# Designing a minibinder against a DUF6036 domain-containing protein

The surface covered on the target, a DUF6036 domain-containing protein from Pseudomonadota, combined a polar helix, hydrophobic strand residues and neighbouring loops. The binder was an 80-residue minibinder. All structures and outcomes here were computed from models of the interface, not measured.

Target sequence: MKLVELCMKLNEHKVSYAIVGGHAVALHGAIRGTVDFDFIIKWTKANLLRAERALNDLGLVPRQPITAEDLFSYKDEYERNKNLKAWNFVNLKNPLEQVDLVIIWDLAGMKAETIKIQGISIRILSIDDLIRTKEGTGRQQDIEDVKALTRISHQNLLKNG

Starting binder: NSFIKAIAEIISVVSFVKRLYLRLRKERKRLGKEKEYSEEELFDRLEAVALNYMSESLNDKEMAIARKMFAALKKYLLGQ

Folding the sequences together gives this model.
């Protein structure tokens, strides 16, 4: 399963999304390897339903028995009481292939950028907001990502200034 | 009661799989994707994901009950 294939399906279903995590770091220009597919989405019932359907079309199903409607109605309970950080989907044909919809961030309060890869428009979280998702986590990879993204962000400001 | 809570979880998960299976079966037919794998294979793959999920919290006896409930559901849905 390829990142571009995921994004094409999300676009087809008109999902409001942005790529986050390691792929977003790499797409901003850092040297970064990852196999994880991480997205954030706009937190509306309609958008959660569209995302669920798009992933289902690719043969991805929720690992937890949680529907889009359940998650929209009970987000705070799932996040606080069940320690749920992401709505995880697994590929029915290859369960090692997984996609996370990170639920602790809402795209509605954030900025995404559109880039083109192989003629396909895909959305990535802005560099500033991506840094925000990684600050204060304490994970070594996130610390390294913040350093790289900060350097790139500064270089971009100099080019535009 | 721990056993009663486990049975309630099994019923809830089996019901979730039933609804998901029926929706995906209908969508695969509408989209012309029936050739990728059979309706039986679709059910079996969804069951496997659900059983893997439940195995994290259920003991062997409870898992045996879950498998029997999925077998009954499969027979009902596929006419077996």
């Amino acid at each position: 399963m390829k990142l571009v294939e995921l994004c094409m399906k999300l676009n087809e279903h008109k999902v409001s999304y942005a790529i986050v995590g390691g792929h977003a770091v790499a797409l901003h220009g850092a040297i970064r390897g990852t196999v994880d597919f991480d997205f954030i989405i706009k937190w509306t019932k309609a958008n959660l339903l569209r995302a669920e359907r798009a992933l289902n079309d690719l043969g991805l199903v929720p690992r937890q028995p949680i529907t889009a409607e359940d998650l929209f109605s009970y987000k705070d309970e799932y996040e606080r009481n069940k320690n749920l950080k992401a709505w995880n989907f697994v590929n029915l044909k290859n369960p090692l292939e997984q996609v996370d919809l990170v639920i602790i961030w809402d795209l509605a309060g954030m900025k995404a950028e559109t880039i083109k890869i192989q003629g396909i428009s895909i959305r990535i979280l802005s560099i500033d907001d991506l840094i925000r998702t990684k600050e204060g986590t304490g994970r070594q990879q996130d610390i390294e990502d913040v350093k790289a993204l900060t350097r790139i962000s500064h270089q971009n400001l100099l080019k535009n200034g | 009661n721990s056993f009663i809570k486990a049975i309630a979880e099994i019923i809830s998960v089996v019901s979730f799989v039933k609804r998901l299976y029926l929706r995906l079966r209908k969508e695969r037919k509408r989209l012309g994707k029936e050739k990728e794998y059979s309706e039986e294979e679709l059910f079996d793959r969804l069951e496997a994901v659900a059983l893997n999920y439940m195995s994290e919290s259920l003991n062997d006896k409870e898992m045996a009950i879950a498998r029997k409930m999925f077998a009954a559901l499969k027979k009902y849905l596929l006419g077996q």

In the binder's first helix, V13, F16 and L20 lay along the target's V61 to T67 stretch, while R23 and L24 met target N56. The binder's loop reached target K93, and its second helix covered target R63 to P65, V90 and L92. Each substitution was made in the current lead, the best design so far, and judged against it.

## Trial 1: R to W at position 45

Tryptophan gave a predicted loss. Binder R45 had rested against target L92 and hydrogen-bonded to its backbone. With the bulky ring in its place, the binder could not be placed reliably.

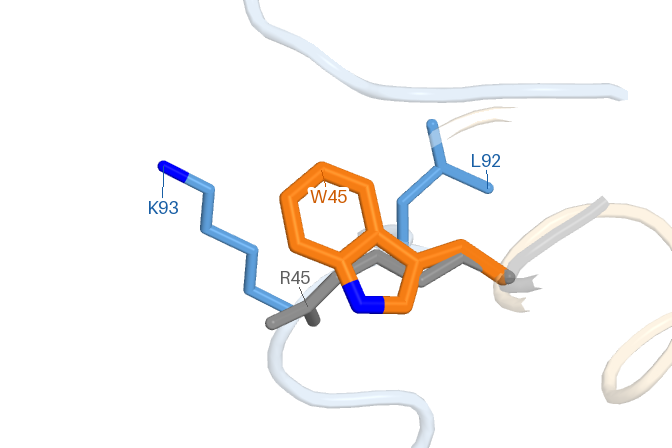
R to W at position 45 near target L92 and K93, with the old side chain gray, the new orange and target residues blue. In every panel, a dashed line is a polar contact in that particular model; the discussion ignores those that don't recur across predictions.

## Trial 2: V to F at position 13

Phenylalanine left predicted affinity about the same. Binder V13 had touched target P65, whereas F13 found no lasting partner and the binder sat differently. The substitution was not kept.

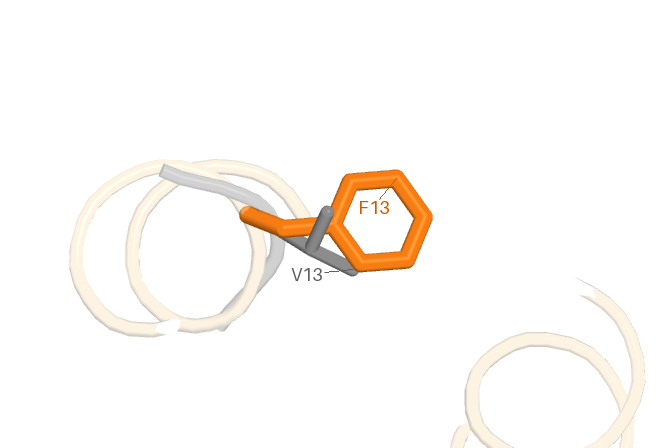
V to F at position 13, with the old binder laid onto the new pose.

## Trial 3: R to P at position 45

Proline made a poorer predicted binder. Arginine's contacts with target L92 gave way to an uncertain placement. Proline lacks a backbone amide hydrogen and may also have disturbed the second helix.

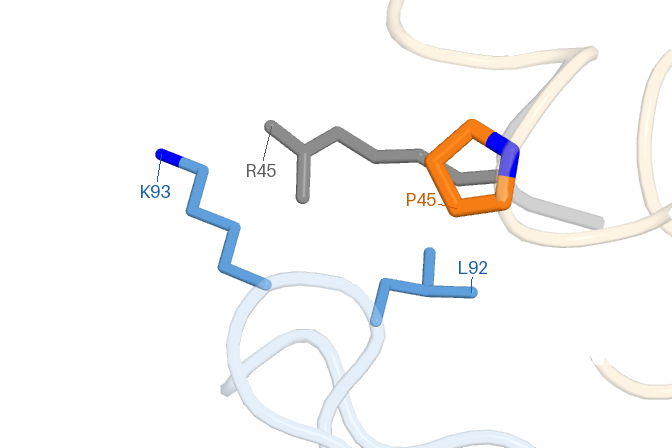
R to P at position 45, beside target L92 and K93.

## Trial 4: Y to F at position 53

Removing the hydroxyl made little predicted difference. The ring still lay against target Q64 and P65, suggesting that it mattered more than the hydroxyl, although the binder shifted and its R23 left target R53. Tyrosine stayed.

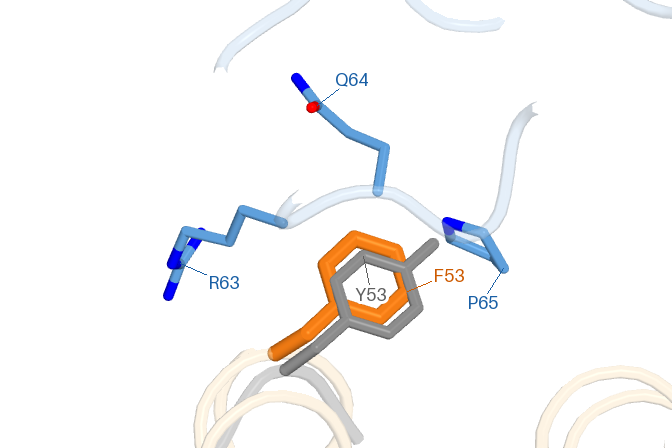
Y to F at position 53, with target R63, Q64 and P65.

## Trial 5: E to Y at position 27

With tyrosine, the modelled interface deteriorated. Binder E27 had made no consistent contact, and the variant had no dependable placement, so contacts did not explain the loss.

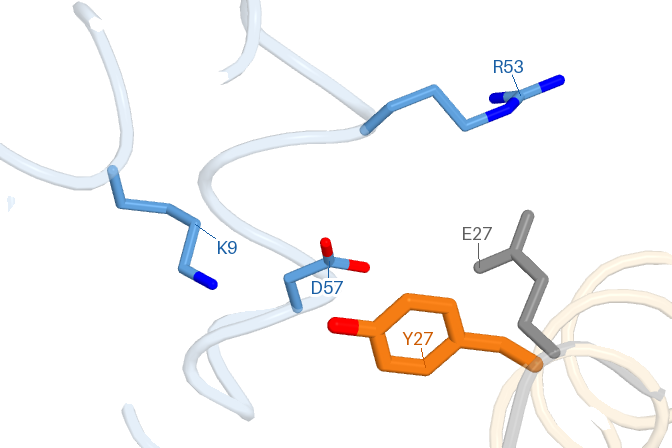
E to Y at position 27, laid onto the earlier pose near target K9, R53 and D57.

## Trial 6: A to Y at position 50

Tyrosine brought a large predicted gain and entered the current lead. Alanine had no stable contact, but binder Y50 lay against target P62 and P65 and hydrogen-bonded to the P62 backbone. Aromatic rings pair well with proline rings, and the hydroxyl probably fixed the side chain in place. This apparently outweighed the packing lost by binder V13, F16 and R23 against target P65, P62 and R53, respectively.

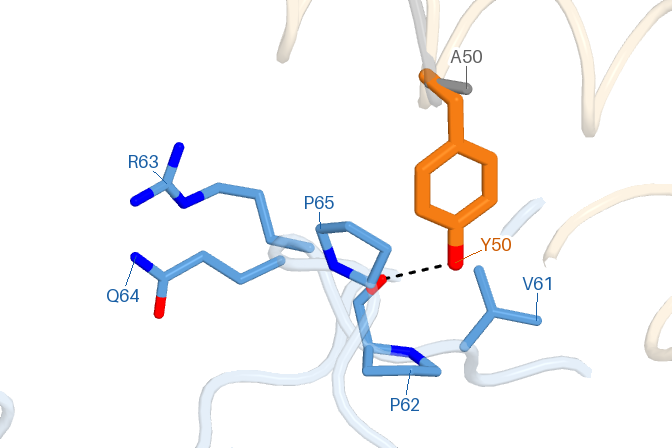
A to Y at position 50, with target V61 through P65.

## Trial 7: Y to W at position 53

Predicted affinity was essentially unchanged with tryptophan, which was not adopted. The larger ring kept target Q64 and P65 and also reached R63, so extra contact did not automatically help.

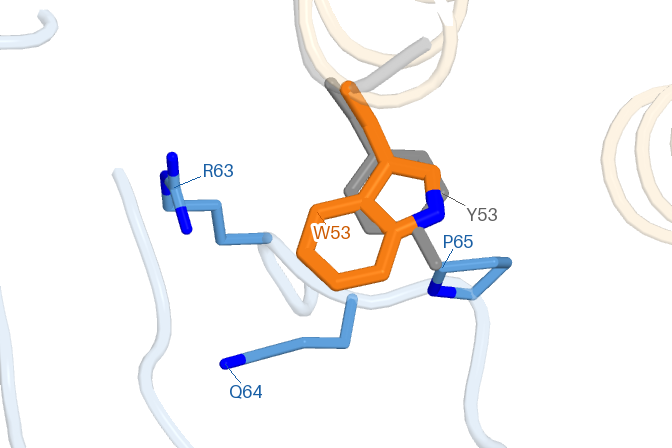
Y to W at position 53, with target R63, Q64 and P65.

## Trial 8: R to V at position 45

Valine lowered predicted affinity. It still touched target L92 but lost arginine's hydrogen bond to that backbone and its contact with target K93. Binder E36 also lost its salt bridge to K93, and binder V49 left target V90, suggesting a wider loosening.

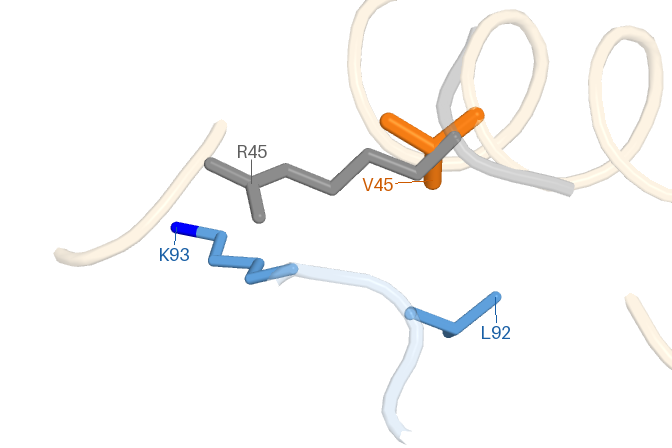
R to V at position 45, beside target L92 and K93.

## Trial 9: L to K at position 24

Lysine made a far poorer predicted binder. Leucine had sat against target N56, and afterwards no reliable binding arrangement emerged. Partly burying a charge there may have been costly.

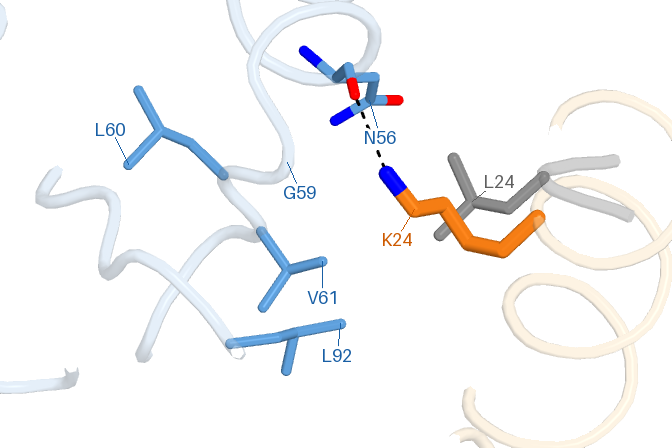
L to K at position 24, with target residues including N56, V61 and L92.

## Trial 10: E to I at position 27

Isoleucine improved the modelled interface and was carried forward. Glutamate had only grazed target R53, whereas binder I27 settled against target N56 and D57. Binder R30 gained a salt bridge to D57, and binder K33 no longer lay near the like-charged target K9. Removing an acid near D57 may have helped, but tyrosine had done so too in an earlier design, so shape probably also counted.

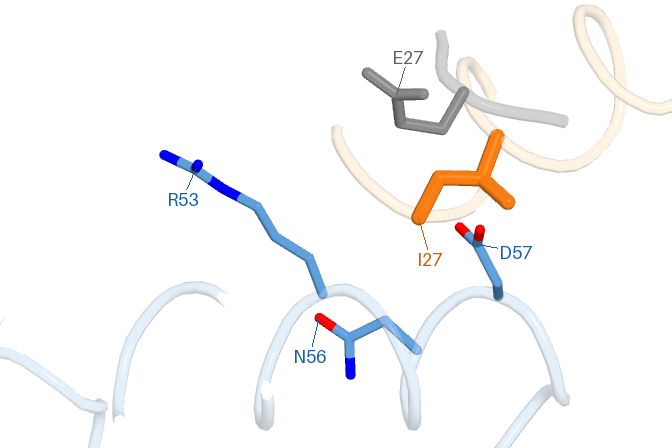
E to I at position 27, with target R53, N56 and D57.

## Trial 11: M to L at position 54

Predicted affinity was higher with leucine, and this variant became the current lead. Neither side chain consistently touched the target, leaving the gain unexplained by contacts. Better packing within the binder was one possibility.

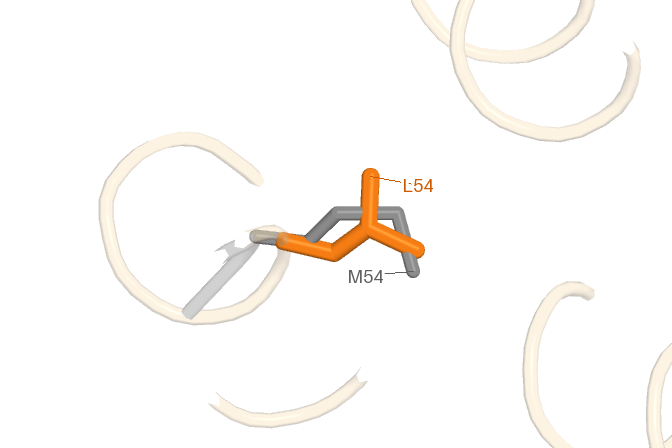
M to L at position 54 of the binder.

## Trial 12: I to V at position 27

Valine gave a comparable predicted binder, and isoleucine stayed. The shorter side chain merely brushed target N56 and D57, while binder R23 traded a salt bridge with target E52 for packing against R53. Close packing at position 27 thus seemed dispensable.

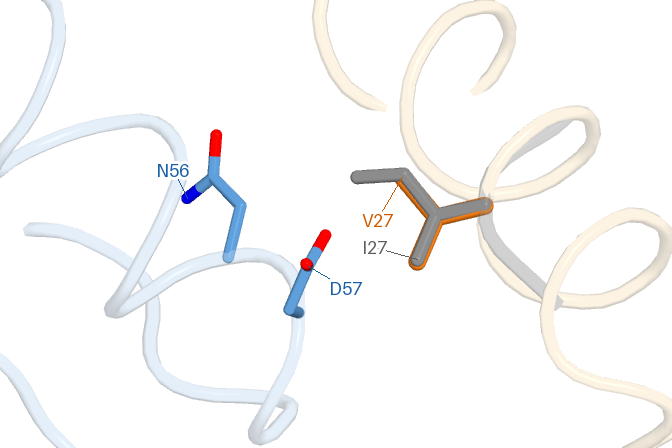
I to V at position 27, beside target N56 and D57.

## Trial 13: Y to T at position 53

Threonine produced a predicted loss. A hydrogen bond to the target R63 backbone replaced ring packing against Q64 and P65, apparently a poor exchange. Binder F16 also lost a contact with target P62 that it had regained by then.

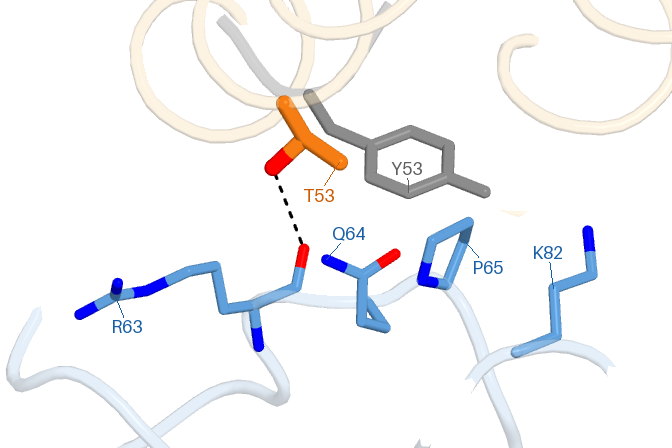
Y to T at position 53, with target R63 through P65 and K82.

## Trial 14: R to Q at position 23

Predicted affinity was far lower with glutamine. Binder R23 had formed a salt bridge with target E52 and a hydrogen bond with N56, but Q23 scarcely reached N56. Arginine's charge and length probably both suited this polar helix.

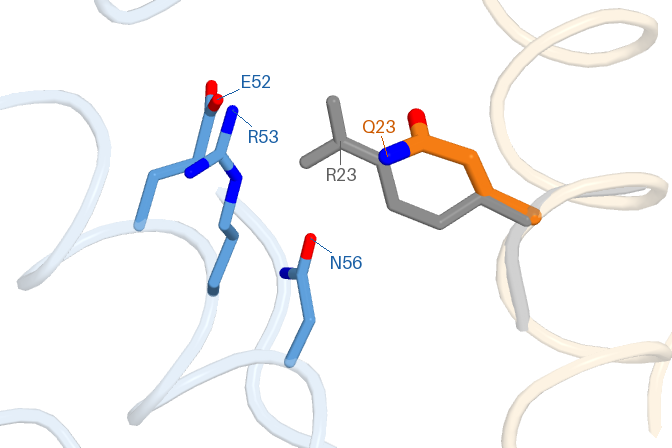
R to Q at position 23, with target E52, R53 and N56.

## Trial 15: R to P at position 30

The modelled interface deteriorated sharply with proline. The salt bridge to target D57 vanished, binder I27 left target N56, and binder L31 left D57. Loss of charge and distortion of the first helix could both have contributed.

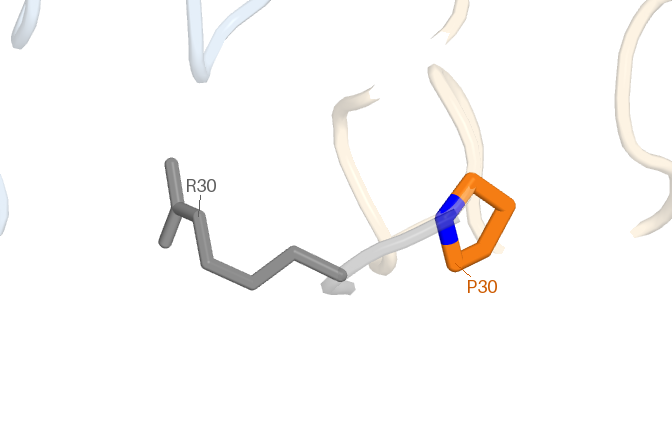
R to P at position 30, with the old binder laid onto the new pose.

## Trial 16: Y to M at position 50

Methionine caused a large predicted loss. It lay along target R63, Q64 and P65, and binder V13 returned to P65, but tyrosine's packing and hydrogen bond at target P62 were gone. A flexible hydrophobic chain seemed unable to stand in for that anchor.

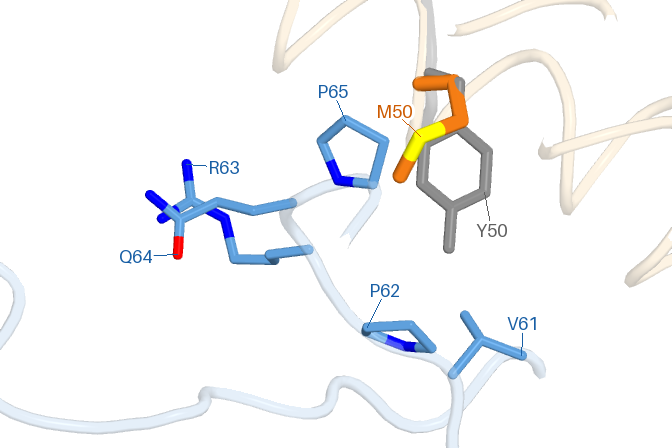
Y to M at position 50, with target V61 through P65.

## Trial 17: Y to V at position 53

Valine yielded a much poorer predicted binder. It touched target R63 instead of Q64 and P65. Although binder R45 gained contact with target K93, binder Y50 lost its packing against target P62, suggesting that the ring at position 53 had supported its neighbour.

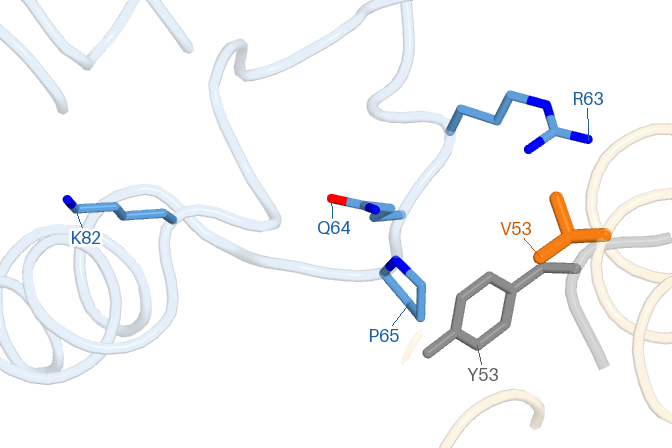
Y to V at position 53, with target R63 through P65 and K82.

## Trial 18: Y to K at position 50

With lysine, predicted affinity was much lower. Binder K50 hydrogen-bonded to the backbone of target P62 and R63 but lacked tyrosine's packing against the prolines. Binder V13 regained target P65, while binder I27 left target N56. Hydrogen bonding alone appeared insufficient here.

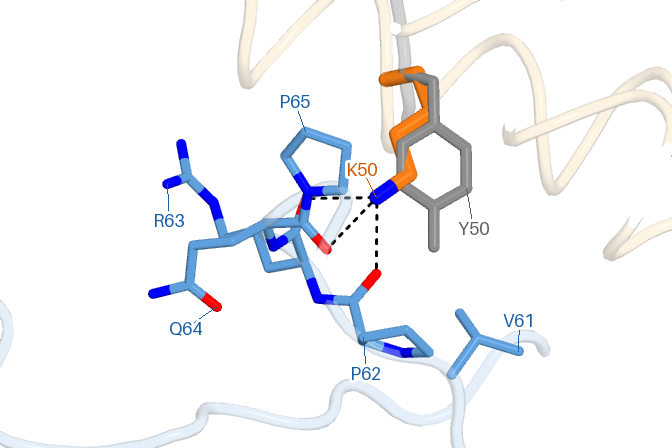
Y to K at position 50, with target V61 through P65.

## The final design

The best design carried A to Y at position 50, E to I at position 27 and M to L at position 54. It was a far better predicted binder than the start, with a confidently modelled interface.

Final binder: NSFIKAIAEIISVVSFVKRLYLRLRKIRKRLGKEKEYSEEELFDRLEAVYLNYLSESLNDKEMAIARKMFAALKKYLLGQ

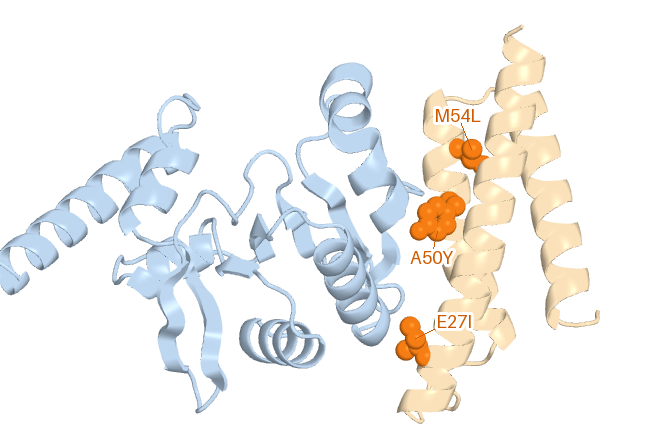
The final complex, with the target pale blue, the binder pale orange and substituted side chains as orange spheres.

## What this target wanted from a binder

The predictions favored aromatic rings over the target's P62 to P65 stretch: tyrosine at binder position 50, combining proline packing with a backbone hydrogen bond, and Y, F or W at position 53. Along the target's polar helix, they favored binder R23 and R30 opposite target E52 and D57, leucine at position 24, and I or V at position 27. Arginine was preferred at position 45, beside target L92, and leucine at position 54 helped without steady contact. Binder F16, L20, L46 and V49 supplied hydrophobic packing, and E36 and Y37 met target K93, though none of these was varied.

The predictions argued against proline at the helical binder positions 30 and 45, flexible chains at 50, small branched residues at 53, glutamine at 23, lysine at 24, tyrosine at 27, and tryptophan or valine at 45.